# Exploring an antibody interface on a Dendrobium Myb/SANT-like protein

The surface this binder covers is made of two helical stretches and an adjoining loop, with leucines lying among charged and polar side chains. It belongs to a Myb/SANT-like domain-containing protein from Dendrobium.

Target sequence: MRKQRECGPPTTWDIDSTLLYCDICIGEIELGNRPNTHFNKEGWTNLMNKFNSRTEKSYDRTQLKNKWDQLKKDWKLWKDLLRG

The binder is an antibody Fv, with heavy and light variable domains.

Starting design: VH: QVQLTESGPGLVAPSQSLSITCTVSGFSLSQKSVHWVRQPPGKGLEWLVVIEGDDDEYYNSALKSRLSISKDNSKSQVFLKMNSLQTDDTAMYYCARGALLNYWGQGTTLTVSS VL: DIELTQSPATLSVTPGDSVSLSCRASQSVSHNLHWYQQKSHESPRLLIKYISRRASGIPSRFSGSGSGTDFTLSINSVETEDFGMYFCQQNKREPWTFGGGTKLEIK

A model of the two together, with the target as the first chain:
Amino acid sequence: MRKQRECGPPTTWDIDSTLLYCDICIGEIELGNRPNTHFNKEGWTNLMNKFNSRTEKSYDRTQLKNKWDQLKKDWKLWKDLLRG
Amino acid sequence: QVQLTESGPGLVAPSQSLSITCTVSGFSLSQKSVHWVRQPPGKGLEWLVVIEGDDDEYYNSALKSRLSISKDNSKSQVFLKMNSLQTDDTAMYYCARGALLNYWGQGTTLTVSS
Amino acid sequence: DIELTQSPATLSVTPGDSVSLSCRASQSVSHNLHWYQQKSHESPRLLIKYISRRASGIPSRFSGSGSGTDFTLSINSVETEDFGMYFCQQNKREPWTFGGGTKLEIK
Repeated sequence: MRKQRECGPPTTWDIDSTLLYCDICIGEIELGNRPNTHFNKEGWTNLMNKFNSRTEKSYDRTQLKNKWDQLKKDWKLWKDLLRG
Repeated sequence: QVQLTESGPGLVAPSQSLSITCTVSGFSLSQKSVHWVRQPPGKGLEWLVVIEGDDDEYYNSALKSRLSISKDNSKSQVFLKMNSLQTDDTAMYYCARGALLNYWGQGTTLTVSS
Repeated sequence: DIELTQSPATLSVTPGDSVSLSCRASQSVSHNLHWYQQKSHESPRLLIKYISRRASGIPSRFSGSGSGTDFTLSINSVETEDFGMYFCQQNKREPWTFGGGTKLEIK
């Protein structure tokens, strides 16, 4: 049985949601919820709850993880979102 | 459609406590954040507090000792409480939704006067 | 707390003029600088998000620019409906803060 969200076409993220997600991710890193190379369970729970609470979106954990992985690979985009 | 509506006592005496209510529709309080912002007459905007969908609360540090926020998800209501009111707490009080404050209520006026 | 300083406090113009409103942050707010418009007897409304991105329904005569600590809202050819208050706001760090506002009024 497929998981709740399978690997189909990636969710297209608007720029506003991307910028807010980056802010939330930075906050979790500052709280220590990414101690090594991965967000811990608390980190992912907080990312999902805060992102959905603060945006007009309702994304699941898989969509958020896929976006995080995309941002890691596209560090130029990540740098542009943080710099202003 | 998203709507927020504030209601409150209008006039209170100094040293008393404020309780104002934001009634929302078009979204679930268990899933979206709601903020309180105030504006004294003829002055700028002051952010007060937010309650998140997961009940996390973040307060303006200058006012934290006098403020509390709560909500009732089943009634779609957010409550702002403020103790030890003074005349400089006279303001329009707004509730607003989201990290970009995309939706605002019409506001409710609080006058603190003896 | 991050302090936002807006200048000028008041800007008196004739419709058709082009104007710029300044917002300076006491420390970097990265991209997290937004602008709100508030007309007389109305609630604030989001005007510009993330320095330069117009909110839905905002006319193209409004534009934003800047980075880090220095930000500008520009209005090209002011219209009569544009008079009112303009506030910058940061949501980089709690507490969120607003600038003191610039009043745009008819000369």

All structures and binding changes described here are computed, not measured. Residues are numbered sequentially along each chain, rather than by an antibody convention, and those marked heavy or light belong to the binder. Each design is made from, and compared with, the running best, initially the starting design.

## 1. Heavy K32D

Is binding to the target preserved with heavy K32D?

Prediction: No, it is reduced. Heavy Lys32, in CDR-H1, hydrogen-bonds to the backbone of target Asn52, Thr55 and Lys57, where a helix runs into the loop. Aspartate cannot donate such bonds, a likely reason for the loss, although this design has no reliable pose to inspect.

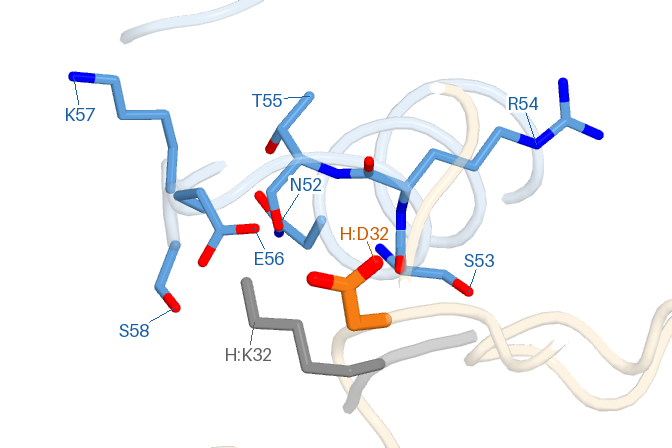
Heavy K32D laid onto the earlier pose, with the old side chain gray, the new one orange and target Asn52 through Ser58 blue. The close-ups each come from a single predicted structure, whose polar contacts are dashed; the text follows the consensus of the predictions, so the two can differ.

## 2. Light S30G/I51V

Does light S30G/I51V make the binder less sticky?

Prediction: No, it is about equally sticky. Neither position, in CDR-L1 and CDR-L2 respectively, touches the target consistently before or after. A salt bridge appears between heavy Asp54 and target Lys50 without evident benefit, and neither substitution is kept.

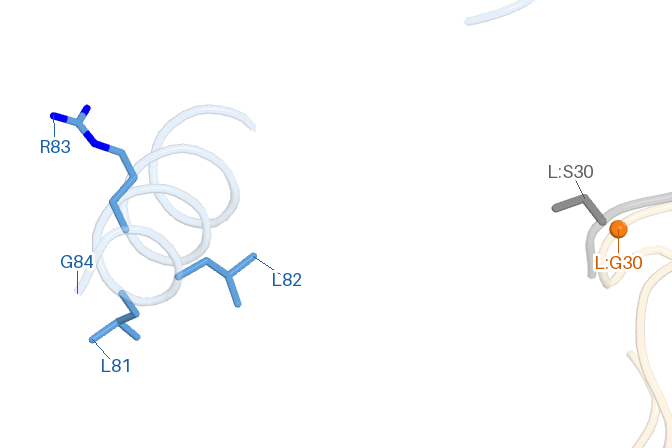
Light S30G with target Leu81 through Gly84.

## 3. Heavy K32Y/A99W

Does heavy K32Y/A99W weaken or strengthen the grip?

Prediction: It weakens it. The backbone-binding heavy Lys32 is replaced along with heavy Ala99 of CDR-H3, which rests against target Leu20 and Arg54 and shares a backbone hydrogen bond with the latter. Lost bonds or crowding by tryptophan could be responsible, but the pose is uncertain and the effects cannot be separated.

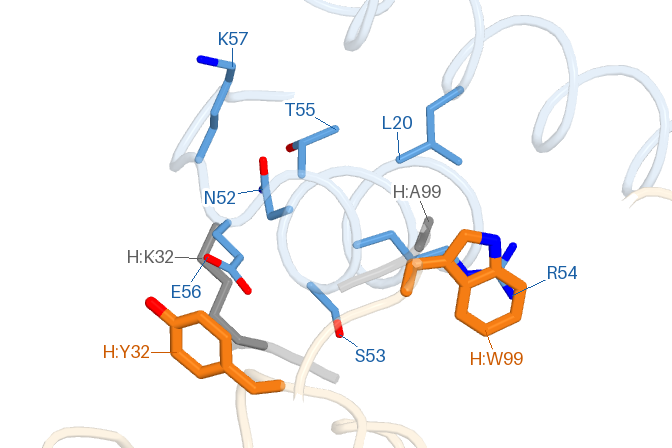
Heavy K32Y/A99W with target Leu20 and Asn52 through Lys57.

## 4. Heavy K32S/light S30R

Does binding hold up with heavy K32S/light S30R?

Prediction: No, it falls, and no dependable pose emerges. Serine is probably too short to replace the backbone bonds of heavy Lys32. The new light-chain arginine may also matter, but losing this lysine is common to all three weakened designs so far.

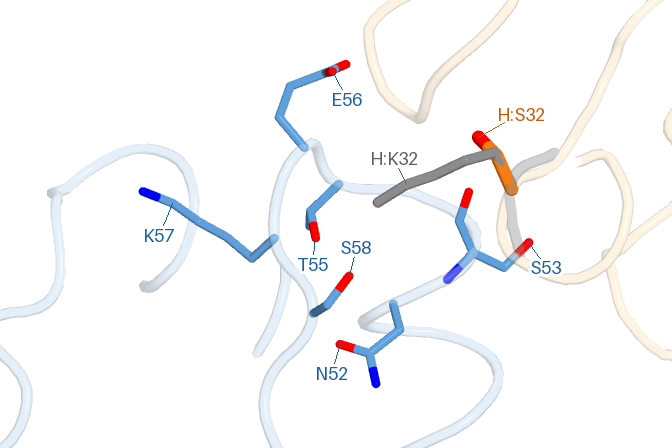
Heavy K32S laid onto the earlier pose, with target Asn52, Thr55, Lys57 and their neighbors.

## 5. Light N32V

Is the binder less sticky with light N32V?

Prediction: Yes, less sticky. Light Asn32, in CDR-L1, hydrogen-bonds to target Asp23. Valine offers a carboxylate no polar partner, which plausibly explains the decline, though its own placement is unresolved.

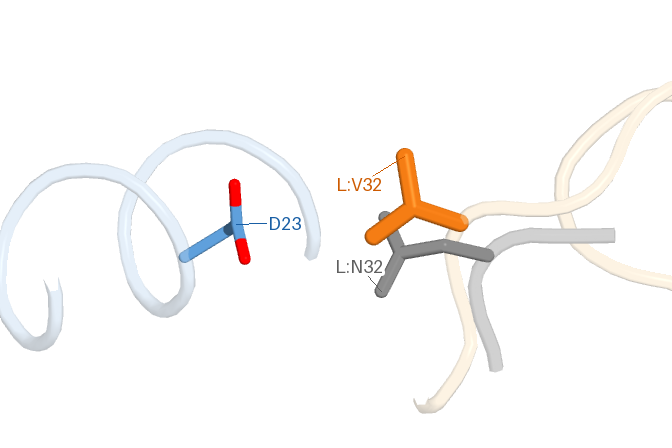
Light N32V with target Asp23.

## 6. Light Y50F

Does light Y50F loosen or tighten the grip?

Prediction: It tightens it greatly. Light Tyr50, in CDR-L2, lies against target Asp16 and Leu19. Phenylalanine keeps both contacts and adds target Leu20. Without the hydroxyl, which is costly to bury unpaired, the ring may settle more easily against the leucines. This becomes the running best.

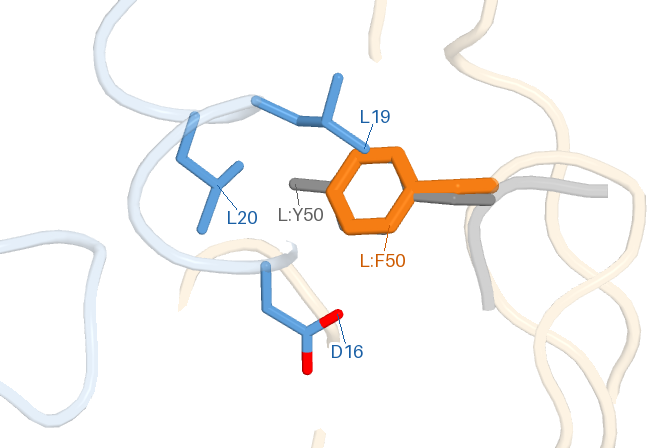
Light Y50F with target Asp16, Leu19 and Leu20.

## 7. Light H31Y

Is binding preserved with light H31Y?

Prediction: Yes, essentially unchanged. In the running best, light His31 of CDR-L1 touches target Leu19 and Asp23 and hydrogen-bonds to the aspartate. Tyrosine stays against Leu19 and bonds to its backbone instead. The exchange looks even, and it is not adopted here.

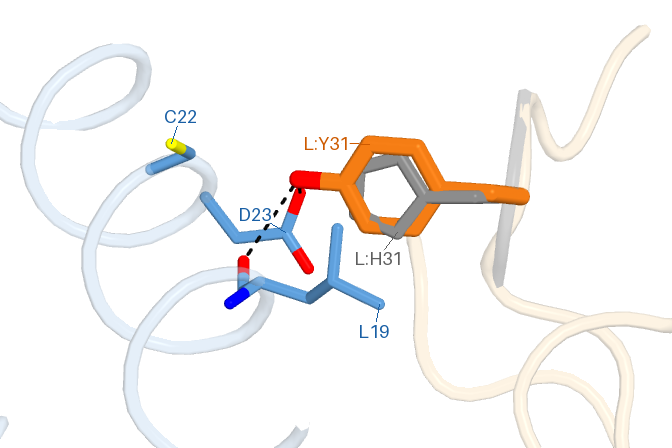
Light H31Y with target Leu19, Cys22 and Asp23.

## 8. Heavy R97T

Does heavy R97T cost the binder any stickiness?

Prediction: Yes, a great deal. Heavy Arg97, in CDR-H3, forms a salt bridge with target Glu56. The short, neutral threonine makes no lasting contact and the binder takes a different pose, suggesting that the charge pair helps orient it.

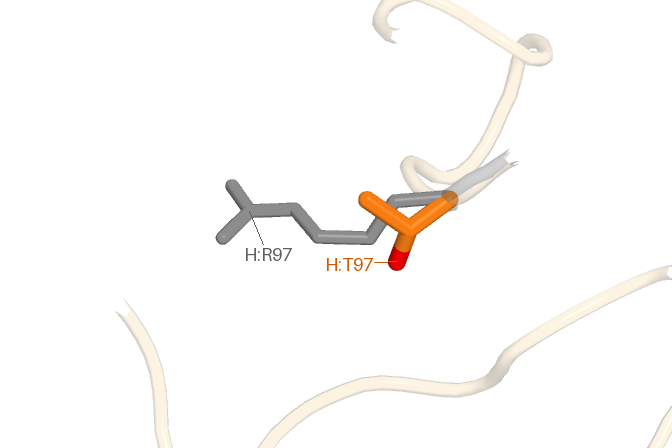
Heavy R97T, with the old binder laid onto the new pose and no target residue near enough to draw.

## 9. Heavy S33T/A99R

Is the grip weaker or stronger with heavy S33T/A99R?

Prediction: Much weaker. Heavy Thr33, in CDR-H1, keeps the serine's hydrogen bonds to target Ser53 and also bonds to its side chain. Heavy Arg99 retains the alanine's contacts but brings positive charge close to target Arg54. Repulsion is a reasonable suspect, although neither substitution is tested alone.

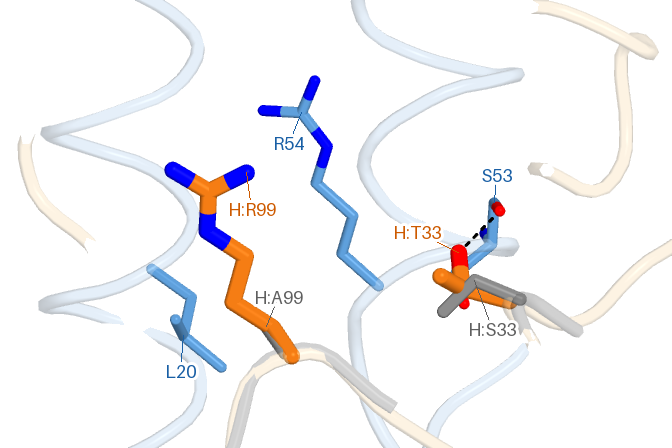
Heavy S33T/A99R with target Leu20, Ser53 and Arg54.

## 10. Light K49I

Is binding maintained with light K49I?

Prediction: No, it drops sharply. Light Lys49 is a framework residue, yet it forms a salt bridge with target Asp16. Isoleucine loses that contact, the pose shifts, and light His31 gives up its packing with target Leu19 and its bond to Asp23. The lysine appears to anchor this side of the interface.

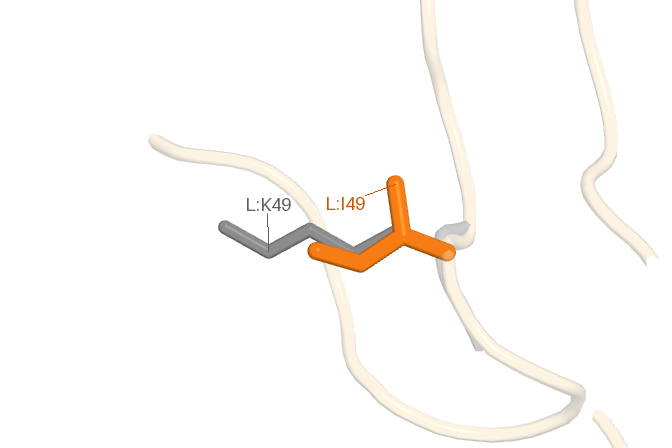
Light K49I, with the old binder laid onto the new pose and no target residue within drawing range.

## 11. Heavy D54H

Does heavy D54H leave the binder less sticky?

Prediction: No, it becomes stickier. Heavy Asp54, in CDR-H2, touches target Asn49 and pairs with Lys50. Histidine lies against both and hydrogen-bonds to the Asn49 backbone.

That fit apparently outweighs the losses: heavy Asp56 also stops pairing with target Lys50, and light His31 loses contacts with target Leu19 and Asp23. Heavy D54H joins light Y50F in the running best.

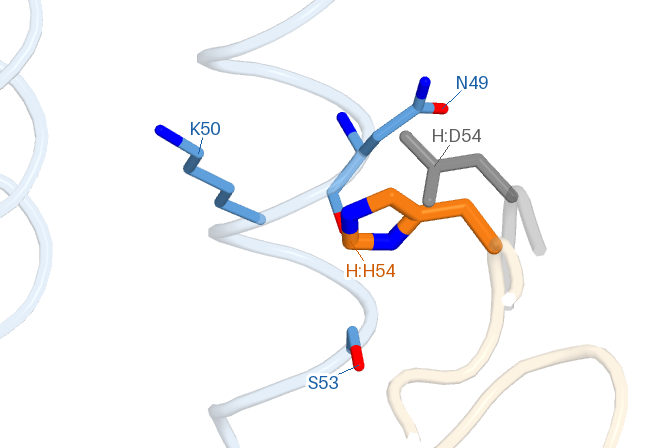
Heavy D54H with target Asn49, Lys50 and Ser53.

## 12. Heavy G53V/G98N

Does heavy G53V/G98N weaken or strengthen the hold?

Prediction: It weakens it severely. In CDR-H2, the backbone bond from heavy Gly53 to target Ser53 gives way to valine packing, and neighboring heavy Glu52 and His54 lose contacts. In CDR-H3, heavy Gly98 only grazes target Arg54, whereas asparagine bonds to Glu56. Valine may distort its loop, but the pair leaves the cause open.

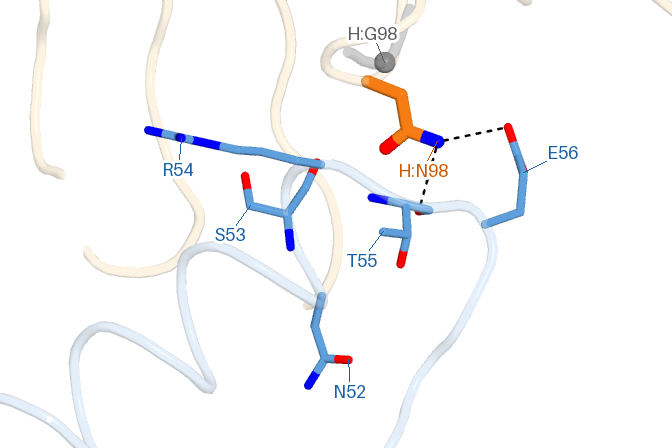
Heavy G98N with target Asn52 through Glu56.

## 13. Heavy E52Q

Is binding preserved with heavy E52Q?

Prediction: No, it is greatly reduced. Heavy Glu52, in CDR-H2, nestles against target Ser53 and Arg54, hydrogen-bonding to the first and forming a salt bridge with the second. Glutamine merely brushes them and Lys50, and heavy His54 loses its bond to target Asn49. Since the side chain hardly changes size, charge is probably what matters.

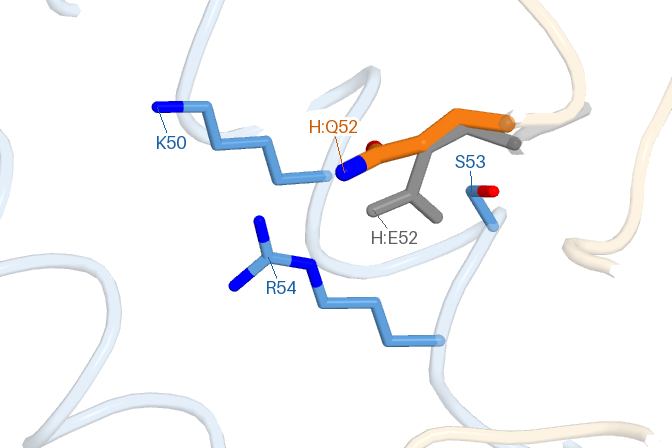
Heavy E52Q with target Lys50, Ser53 and Arg54.

## 14. Light F50R

Does the binder become less sticky with light F50R?

Prediction: Yes, less sticky. Arginine still touches target Leu19 and gains a salt bridge to Asp23, but drops the ring's contacts with Asp16 and Leu20. Heavy Leu100 also parts from target Asp16. Nonpolar packing seems worth more here than another charge pair.

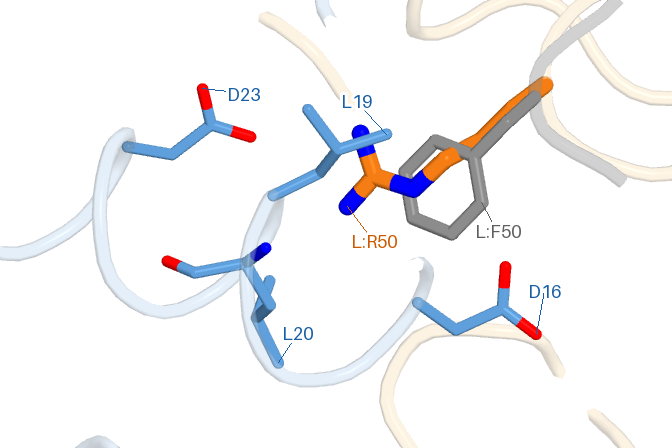
Light F50R with target Asp16, Leu19, Leu20 and Asp23.

## 15. Heavy E52Q/light S30Q

Does heavy E52Q/light S30Q loosen or tighten the grip?

Prediction: It loosens it greatly, leaving no trustworthy pose. Light Ser30 only skims target Arg83 in the running best. Heavy E52Q, which removes the charge facing target Arg54, causes a large predicted loss alone, and the second substitution does not rescue it.

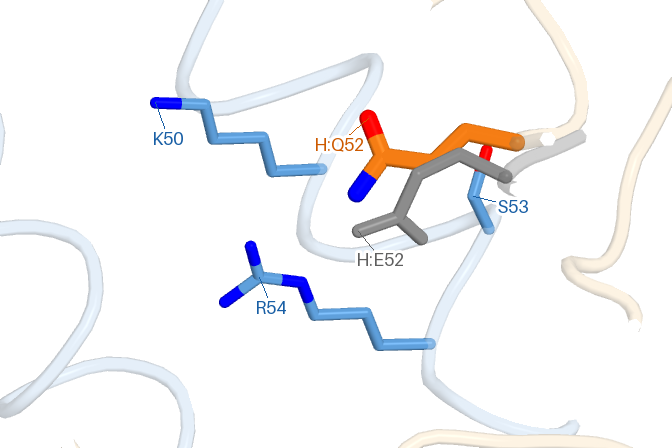
Heavy E52Q with target Lys50, Ser53 and Arg54.

## 16. Heavy G98L/light H31Y

Does binding hold up with heavy G98L/light H31Y?

Prediction: It holds and improves. Heavy Gly98 and light His31 scarcely reach target Arg54 and Asp80, respectively. Leucine now covers target Arg54, Thr55 and Glu56, while tyrosine lies against target Leu19 and Asp23 and bonds to their backbones.

Elsewhere, heavy Lys32 gains a bond to target Ser58, heavy Asn102 bonds to target Glu56, and light Asn32 presses against target Asp23, while heavy Ala99 leaves target Leu20. Light H31Y was neutral in design 7, but that preceded heavy D54H, so the credit stays with the pair. Both are carried forward.

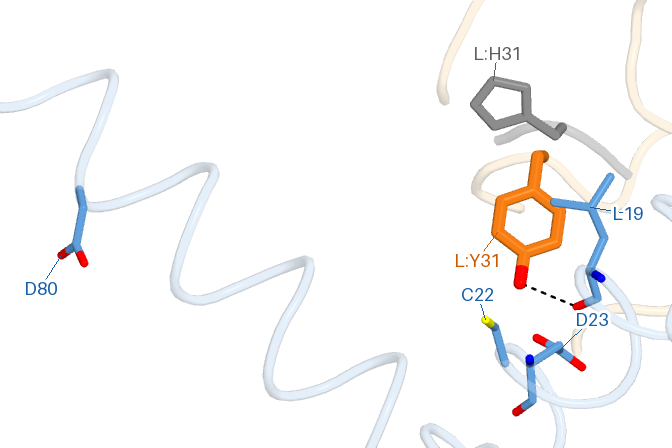
Light H31Y with target Leu19, Cys22, Asp23 and Asp80.

## 17. Heavy E52K

Is the binder less sticky with heavy E52K?

Prediction: Yes, far less. Lysine replaces the salt bridge to target Arg54 with a like charge, which probably repels it. The pose shifts, heavy Ser33 and Gly53 lose bonds to target Ser53, and heavy Lys32 loses its bond to target Ser58. The running best stands.

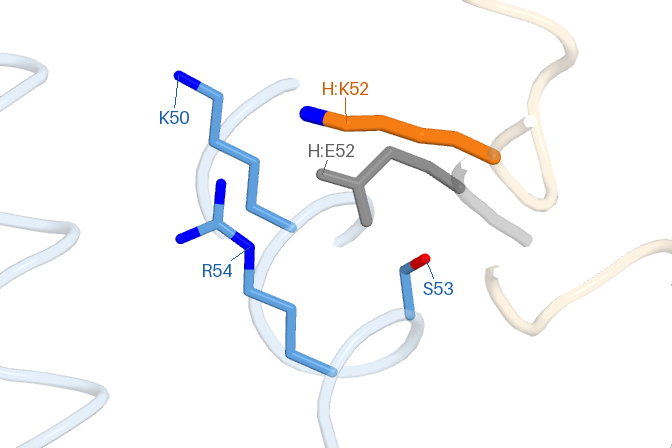
Heavy E52K with target Lys50, Ser53 and Arg54.

## What this target wants from a binder

The overall best is design 16, carrying heavy D54H/G98L and light H31Y/Y50F. It is predicted to bind far better than the start, with a confidently modelled interface.

Final design: VH: QVQLTESGPGLVAPSQSLSITCTVSGFSLSQKSVHWVRQPPGKGLEWLVVIEGHDDEYYNSALKSRLSISKDNSKSQVFLKMNSLQTDDTAMYYCARLALLNYWGQGTTLTVSS VL: DIELTQSPATLSVTPGDSVSLSCRASQSVSYNLHWYQQKSHESPRLLIKFISRRASGIPSRFSGSGSGTDFTLSINSVETEDFGMYFCQQNKREPWTFGGGTKLEIK

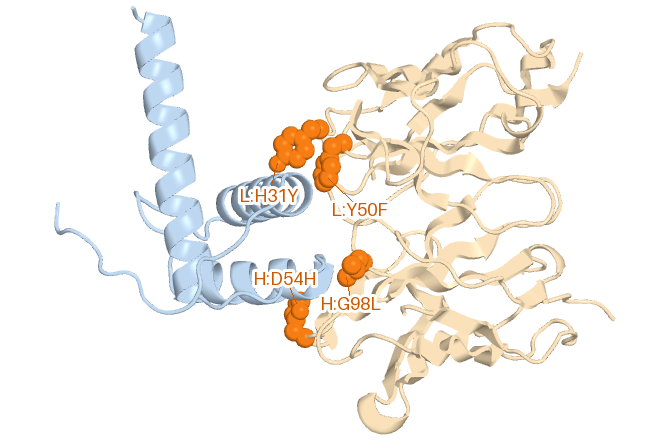
The final complex, with the target pale blue, the binder pale orange and side chains that differ from the start as orange spheres.

Around target Asn49 through Ser58, the predictions favor complementary charges: heavy Glu52 facing target Arg54, and heavy Arg97 facing target Glu56. They also favor a long hydrogen-bond donor, heavy Lys32, for the target backbone, and a polar ring, heavy His54, against target Asn49 and Lys50.

Along the other helix, they favor positive light Lys49 at target Asp16, nonpolar light Phe50 on target Leu19 and Leu20, and polar light Asn32 at target Asp23. Heavy Leu98 and light Tyr31 together extend the packing across both regions.

The predictions argue against neutralizing or reversing the anchoring charges, or trading light Phe50 for a charged side chain. Keeping heavy Gly53 and Ala99 small also looks prudent, though that evidence comes only from paired substitutions.